Scientist: The target is the nitrite reductase (NADH) small subunit from Gammaproteobacteria.

Its sequence is: MRGANLAVAIEFEESTEWMDVCALDDLVPWYGGCALVQGRQVAIFYLNEDGLYAIDNYDPIGKANVLHRGIVGDINGELVVASPLYKQHFSLITGQCLEKKEAHVETYAVRVVAGRVHIGVRVPD

The starting minibinder is: SPKIYAMMLFRNKDGIVKLTLYEDNKIIFKKESDSEEEVLEEALEFLEEKGVEKVKFLGYIEEN

Predicted structure:
């Protein structure tokens, strides 16, 4: 019996350029770092076995590049960073602000191979 | 509004692979194995049983 059923599709960023930004050992676990990636400030959070996450450093509510200074936490099972300005929480997974639905930050794919951190940057159409 | 499903892979120094799945920003699945293929297969079966058609790949981290 042939099946036309589709397996779950794993979506990779199609037009992604991987940018080498630092050594993994440059990151302090549970603290944020900031890297300049193709002219954009990217906040990077290394959480050991809980993963590595990259988001825009720009807080769209506080209107400043500060998210790398935010406190990472687990709020009701949600992995977030709290902005140091107004304490809004942004999901490290989706970039969505938990308190203000219209606010969000870009997330970036990450890769750590041979001790080096890479950030995936989407190539413009 | 549709849910977003995402996947993260972490390989520790001992070669154990931990796969984590997220539904929006909440963890819904974790599995560890010394076989990357095993954890991937189990994660995809889990998503298929939930009726999920797509999962975004967040990244792959090798602990050095």
């Amino acid at each position: 019996m042939r099946g036309a059923n589709l397996a779950v599709a794993i979506e990779f960023e199609e037009s992604t350029e991987w940018m080498d930004v630092c050594a993994l050992d440059d990151l302090v676990p549970w603290y944020g770092g900031c890297a300049l990636v193709q002219g954009r400030q990217v906040a990077i959070f290394y959480l050991n076995e809980d993963g590595l996450y990259a988001i825009d450093n720009y807080d769209p509510i506080g209107k400043a590049n500060v998210l790398h200074r935010g406190i990472v936490g687990d709020i009701n099972g949600e992995l977030v960073v709290a902005s140091p300005l107004y304490k809004q929480h942004f999901s490290l997974i989706t970039g969505q602000c938990l308190e203000k639905k219209e606010a969000h930050v870009e997330t970036y794919a990450v890769r750590v191979v041979a001790g080096r951190v890479h950030i995936g940057v989407r190539v413009p159409d | 509004s549709p849910k977003i499903y995402a996947m993260m892979l972490f390989r520790n120094k001992d070669g154990i692979v931990k796969l984590t799945l997220y539904e929006d920003n909440k963890i819904i699945f974790k599995k560890e194995s010394d076989s990357e293929e095993e954890v991937l297969e189990e994660a995809l079966e889990f998503l298929e049983e939930k009726g999920v058609e797509k999962v975004k790949f967040l990244g792959y981290i090798e602990e050095n």

Colleague: All the structures and effects here are computed predictions, not measurements, and real binding may differ.

Scientist: Consider K26R+L47D in the binder. Does it raise, lower, or preserve binding?

Colleague: It lowers predicted binding sharply, so the starting sequence remains the working design. Binder K26 forms a salt bridge with target E78, and L47, on the binder's helix, rests against target V8. The mutant cannot be placed reliably. Arginine keeps the charge, so I suspect the aspartate, which puts a charge at a hydrophobic contact.

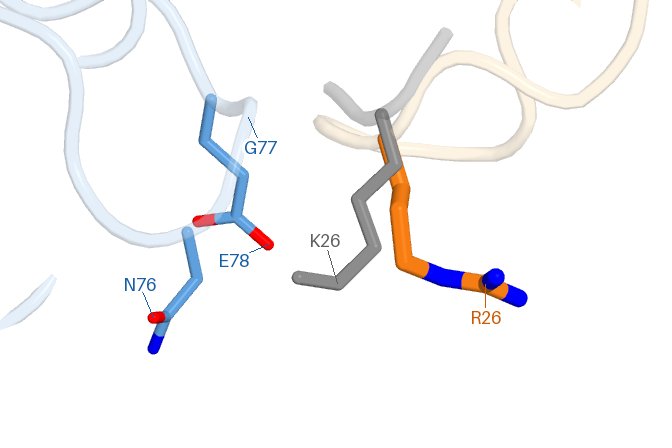
Binder K26R near target N76, G77 and E78, with the old side chain gray, the new one orange and target residues blue. Only one of the repeated predictions is pictured each time, with dashes for its possible hydrogen bonds; a bond that most other predictions lack is treated as absent in the text.

Scientist: Does F10Y+K54I+I61M weaken or strengthen binding?

Colleague: It weakens it greatly in the prediction, leaving no dependable complex. Binder F10 originally lies against target N48 and E49, binder K54 pairs with target E11, and binder I61 meets target L52 and V112. Isoleucine cannot keep the lysine's salt bridge, but any of the mutations could contribute.

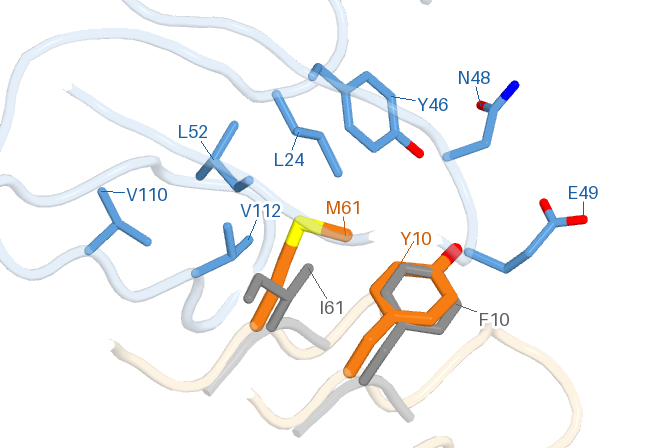
Binder I61M and F10Y with target N48, E49, L52 and V112.

Scientist: Is binding better after F10S+Y60R, or not?

Colleague: It's predicted to be far worse, with the binder's position uncertain. Serine removes the ring that meets target N48 and E49. Binder Y60 hydrogen-bonds to target V110 and V112 through its backbone, which arginine could also do, so F10S seems the likelier cause.

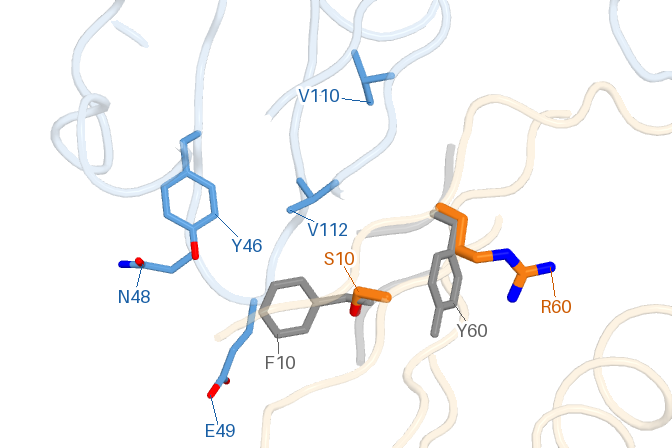
Binder Y60R and F10S with target N48, E49, V110 and V112.

Scientist: In deciding what to keep, should we expect N25L+I61W+N64W to bind worse than the working design?

Colleague: Yes, far worse, and no reliable arrangement is predicted. Before mutation, binder loop residue N25 sits against target E78 and S91, while binder N64 only grazes target L24 and G115. Tryptophan may be too bulky for binder I61's place beside target L52 and V112.

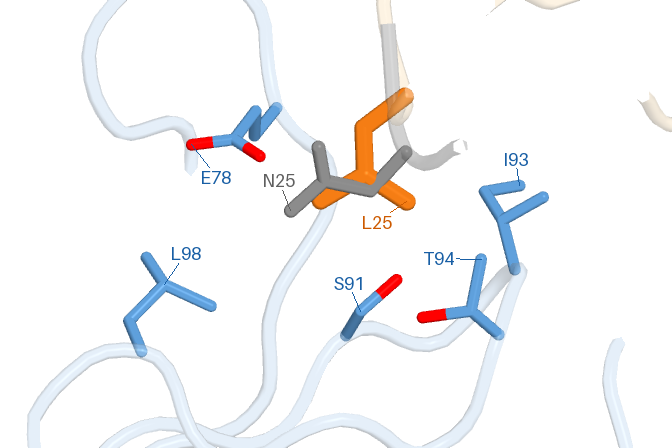
Binder N25L near target E78, S91 and T94.

Scientist: Consider F10K+Y22T+L58V. Does binding rise, fall, or hold?

Colleague: Predicted binding falls steeply, with no clear docking. Binder Y22 hydrogen-bonds to target Y53 and, with binder L58, covers target I93. Shortening both may uncover that patch, while lysine replaces the ring beside target N48 and E49.

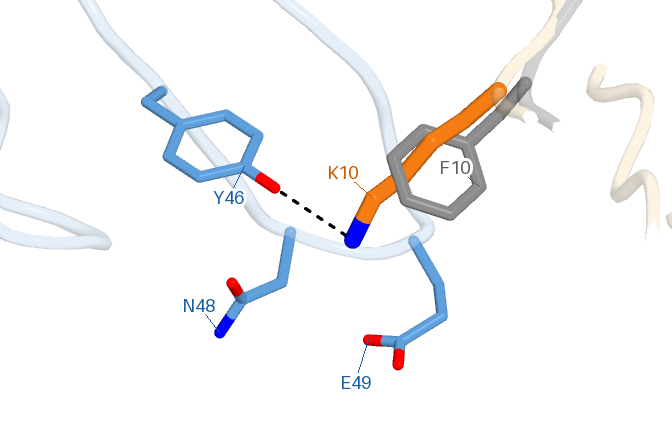
Binder F10K near target Y46, N48 and E49.

Scientist: Does E48A+Y60R weaken or strengthen binding?

Colleague: It strengthens predicted binding, and this becomes the working design. On the binder's helix, E48 only brushes target V8, whereas the alanine settles against target A4. Binder R60 keeps the backbone bonds to target V110 and V112. Binder I4 and M8 also gain contacts with target T94 and G51, respectively. Neither mutation can take sole credit.

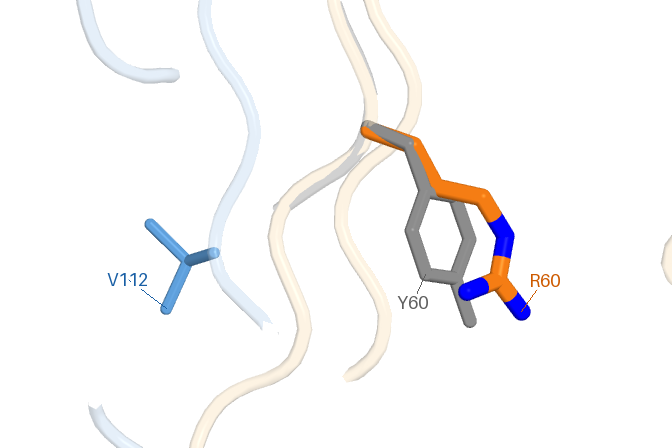
Binder Y60R beside target V112.

Scientist: Is binding better after V52E+F57Y+E62D?

Colleague: No, it's predicted to be worse. Binder position 52 still skims target V8, and the tyrosine keeps the phenylalanine's contacts with target I10, E11 and F12. But binder D62 loses the backbone bond to target V112, perhaps because aspartate suits strands less well than glutamate. The packing just gained on target A4 and T94 also goes, though binder N25 adds hydrogen bonds to target S91 and T94.

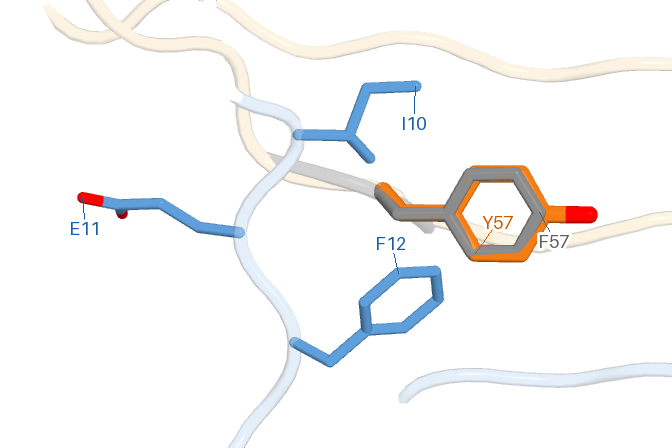
Binder F57Y beside target I10, E11 and F12.

Scientist: Should F10R+D24R+L44I bind worse than the working design?

Colleague: Yes, much worse by prediction, with no trustworthy placement. Binder L44 normally nestles against target V8 and I10, and a β-branched isoleucine may fit that helix position poorly. The arginines replace binder F10, beside target N48 and E49, and binder D24, at the fringe of target I93 and T94, so the cause is unresolved.

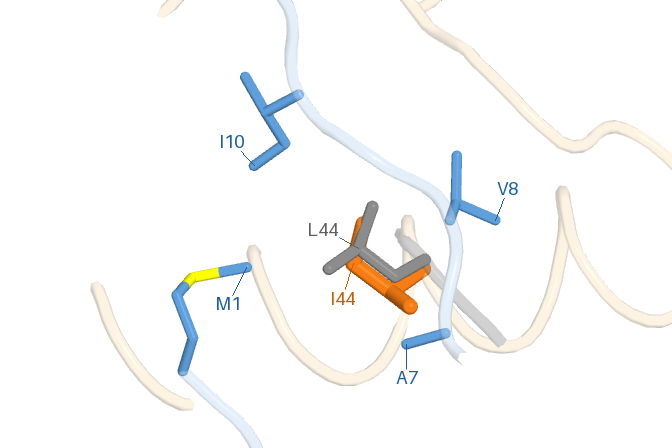
Binder L44I near target A7, V8 and I10.

Scientist: Consider Y22W+I61V+E63L. Does it raise, lower, or preserve binding?

Colleague: It raises predicted binding greatly, and all three carry forward. Binder W22 gives up the hydrogen bond to target Y53 but still lies against target Y53 and I93, where a broader ring may fit better. Binder V61 retains target L52 and V112, and binder L63 lightly touches target L24 as well as Y46. Binder K18 and N25 gain hydrogen bonds to the target's E49 backbone and S91, respectively, though some packing elsewhere is lost. The gain belongs to the combination.

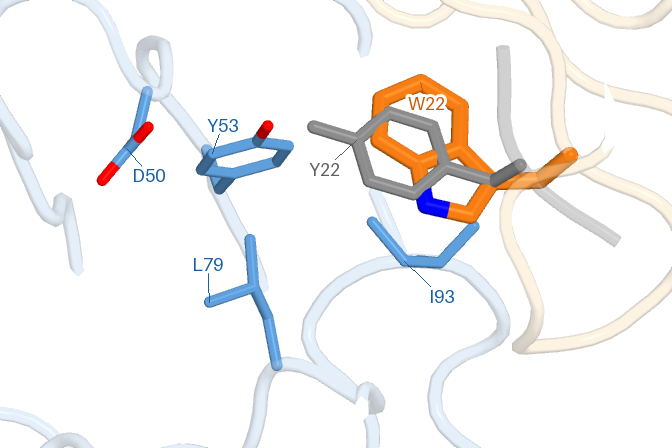
Binder Y22W with target Y53, L79 and I93.

Scientist: Does K3P+R11E+K30R weaken or strengthen binding?

Colleague: Neither; predicted binding is steady, and the working design stays. None of these positions has a lasting target contact before or after. Binder F10 slips off target G51 and binder F57 off target I10, without evident cost.

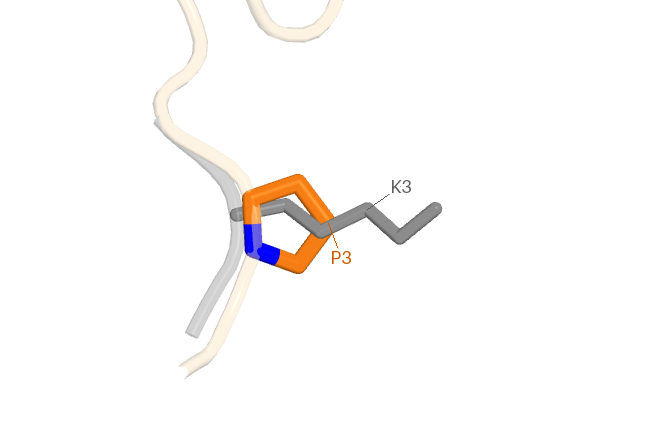
Binder K3P, with no target residue close enough to draw.

Scientist: Is binding better after M8V+R60V+L63F, or not?

Colleague: It's far worse in the prediction, and the docking is unresolved. Valine may not reach target Y53 as binder M8 does. Binder R60 bonds to target V110 and V112 through its backbone, and binder L63 hardly meets target L24 and Y46, but their replacements could also matter.

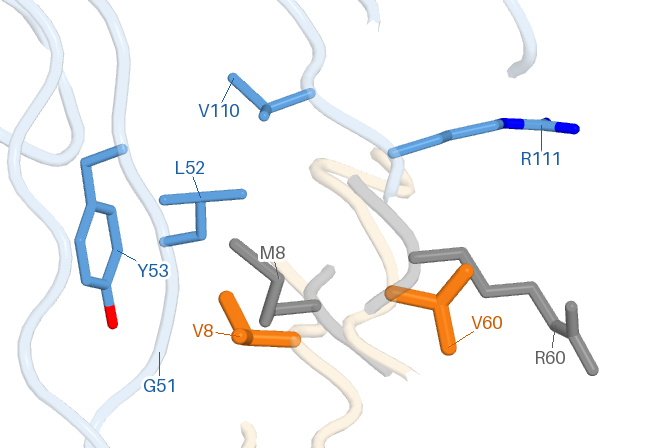
Binder R60V and M8V with target Y53, V110 and R111.

Scientist: Would A6S+V10 in place of F10+D14E, that is, A6S+F10V+D14E, bind worse than the working design?

Colleague: No, it's expected to bind better, and it becomes the working design. Binder V10 keeps only target E49 of the ring's partners, while binder L63 now lies against target Y46 and N48, possibly using the freed space. Binder K18 regains a salt bridge with target D50. Binder S6, like the alanine, only grazes target I93, and binder position 14 still has no steady contact.

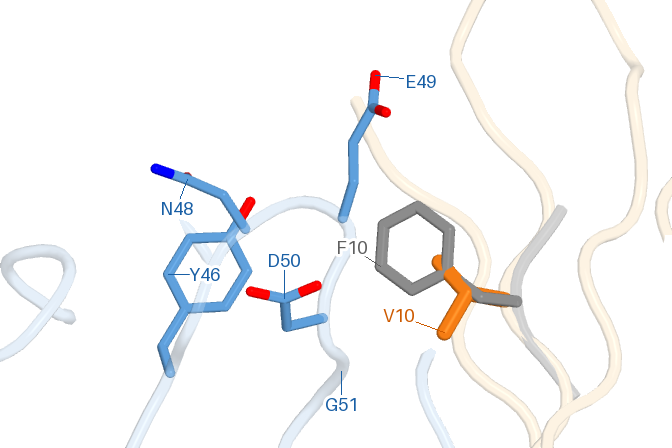
Binder F10V near target Y46, N48, E49 and D50.

Scientist: Consider K3P+R60Y. Does binding rise, fall, or hold?

Colleague: It holds in the prediction, so neither is adopted. Binder position 3 stays out of the interface. Binder Y60 adds contact with target V113 and keeps the backbone bonds to target V110 and V112, suggesting that strand pairing matters more than the choice between these side chains.

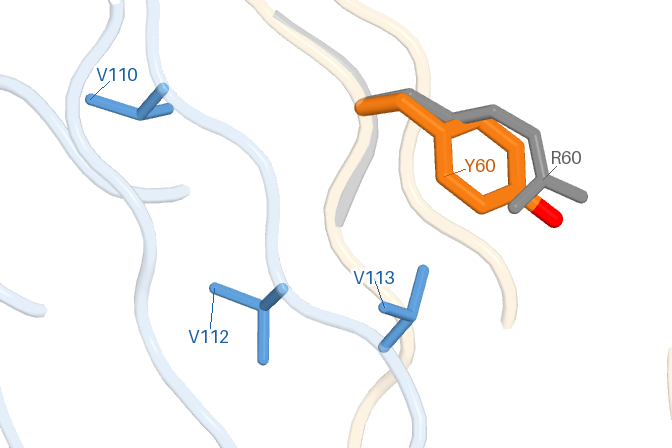
Binder R60Y with target V110, V112 and V113.

Scientist: Does N25M+E53R weaken or strengthen binding?

Colleague: Neither, as modelled, and the working design stands. Binder M25 stays on target E78 and trades hydrogen bonds with target S91 and T94 for packing against S91 and L98, perhaps an even exchange. Binder position 53 keeps its backbone bond to target A9 despite the charge reversal.

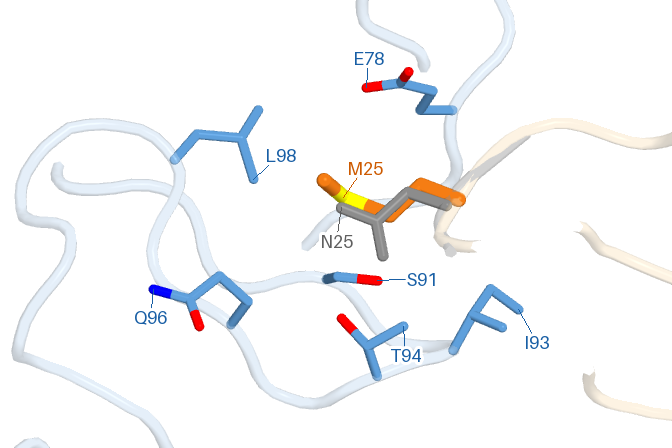
Binder N25M with target E78, S91, T94 and L98.

Scientist: Is binding better after F57E+L58I+R60Y?

Colleague: Not better; it's predicted to be about the same, so these are left out. Binder E57 leaves target I10 for F12 and a salt bridge with target R111, which binder Y60 also touches. Binder I58 still covers target I93, and the backbone bonds persist. The new contacts may offset binder L44 also losing target I10.

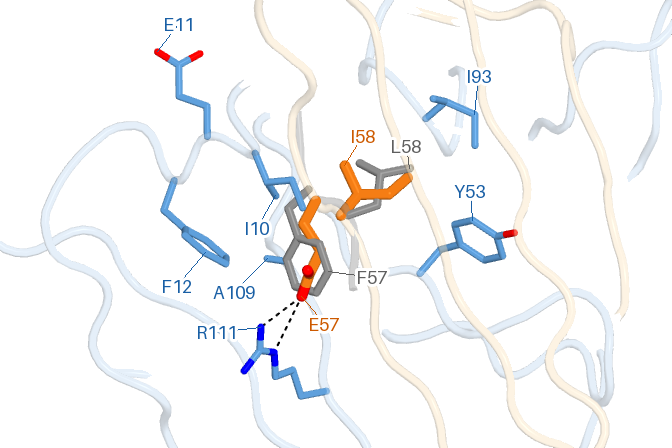
Binder L58I and F57E with target I10, F12, I93 and R111.

Scientist: Should we expect M8R+W22Y+N64Q to bind worse than the working design?

Colleague: Yes, the prediction is far worse. Binder R8 still meets target Y53 but brings a charge to a largely hydrophobic patch. Binder Y22 recovers its hydrogen bond to target Y53 yet lacks the tryptophan's packing there, and binder Q64 loses the asparagine's bond to target D25. Binder L58 also leaves target I93. New contacts elsewhere apparently fail to compensate.

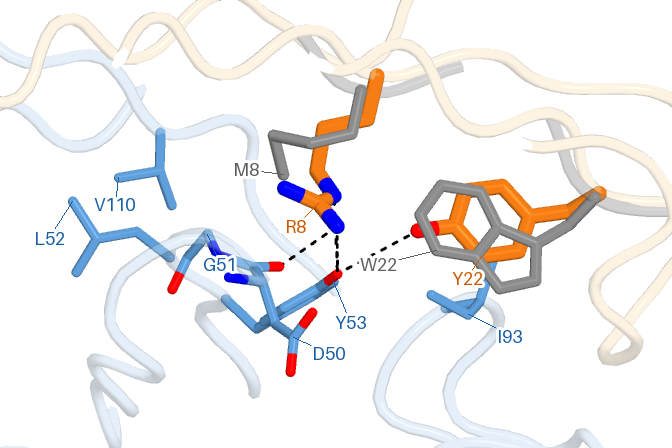
Binder M8R and W22Y near target Y53 and I93.

Scientist: Consider V10H+V55W. Does it raise, lower, or preserve binding?

Colleague: It lowers predicted binding severely, leaving no credible complex. Binder V55 bonds to the backbone of target A9 and E11, with its side chain against target I10. Tryptophan may pry those strands apart, though the histidine beside target E49 could contribute.

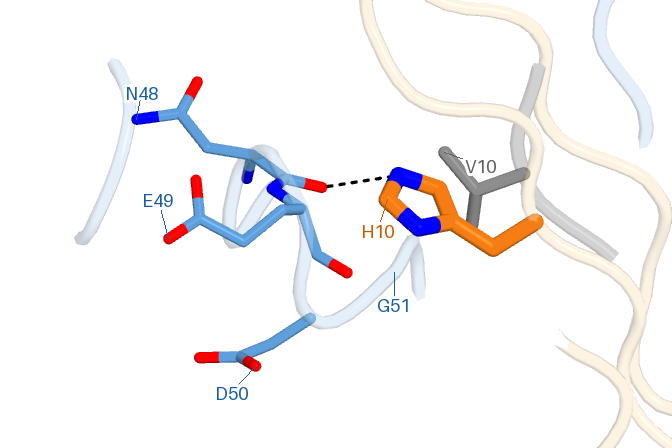
Binder V10H near target N48, E49 and D50.

Scientist: Does K26Y+F57L+V61F weaken or strengthen binding?

Colleague: It weakens modelled binding greatly. Binder Y26 stays on target E78, and binder L57 shifts from target I10 to F12. Binder F61 adds target Y46 and G51 to the valine's contacts, but neighbouring binder R60 loses its backbone bond to target V112, and contacts with target E49 go. The larger ring may wedge the strand away.

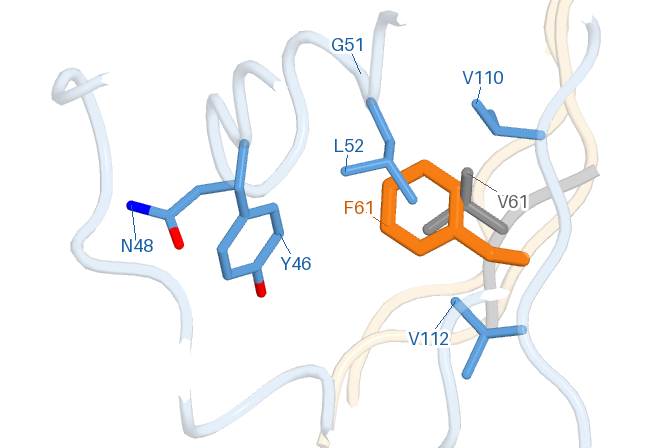
Binder V61F with target Y46, G51, L52 and V112.

Scientist: Is binding better after N25S+L58E, or not?

Colleague: No, it's predicted to be worse. Binder S25 preserves the contacts with target E78, S91 and T94. Binder E58 keeps its backbone bond to target V110 but loses target I93, plausibly because a carboxylate suits that hydrophobic surface poorly. Binder K56 also loses its hydrogen bond to target T107.

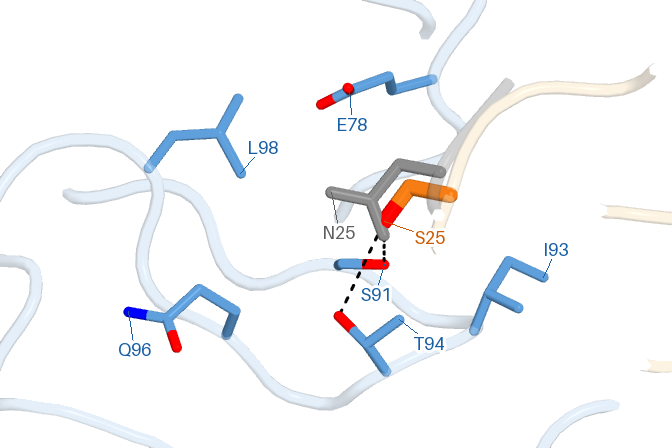
Binder N25S near target E78, S91 and T94.

Scientist: Which design comes out best overall?

Colleague: The one carrying A6S+F10V+D14E+Y22W+E48A+Y60R+I61V+E63L. It is predicted to bind far better than the start, with a confidently modelled interface.

Its sequence is: SPKIYSMMLVRNKEGIVKLTLWEDNKIIFKKESDSEEEVLEEALEFLAEKGVEKVKFLGRVELN

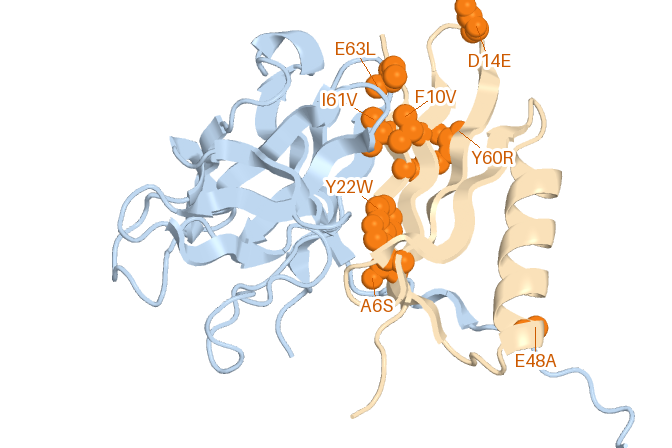
The final complex, with the target pale blue, the binder pale orange and side chains that differ from the start as orange spheres.

Scientist: What does this target want from a binder?

Colleague: The predictions favor backbone pairing along two target strands: binder positions 53 and 55 with target A9 and E11, and binder 58, 60 and 62 with target V110 and V112. Around these, they favor hydrophobic side chains of fitting size: binder L44, L47 and V55 over target V8 and I10, binder V61 against target L52 and V112, and binder M8, W22 and leucine or isoleucine at 58 over target Y53 and I93. At the rim, they favor binder V10 and L63 together, with binder K18 engaging target E49 and D50. Binder positions 25, 53, 57 and 60 tolerate some variety.

They disfavor designs with bulky rings at binder 55 or 61, charges at 8, 47 or 58, or aspartate at 62. Each of those comes alongside other mutations, so the individual warnings remain inferences.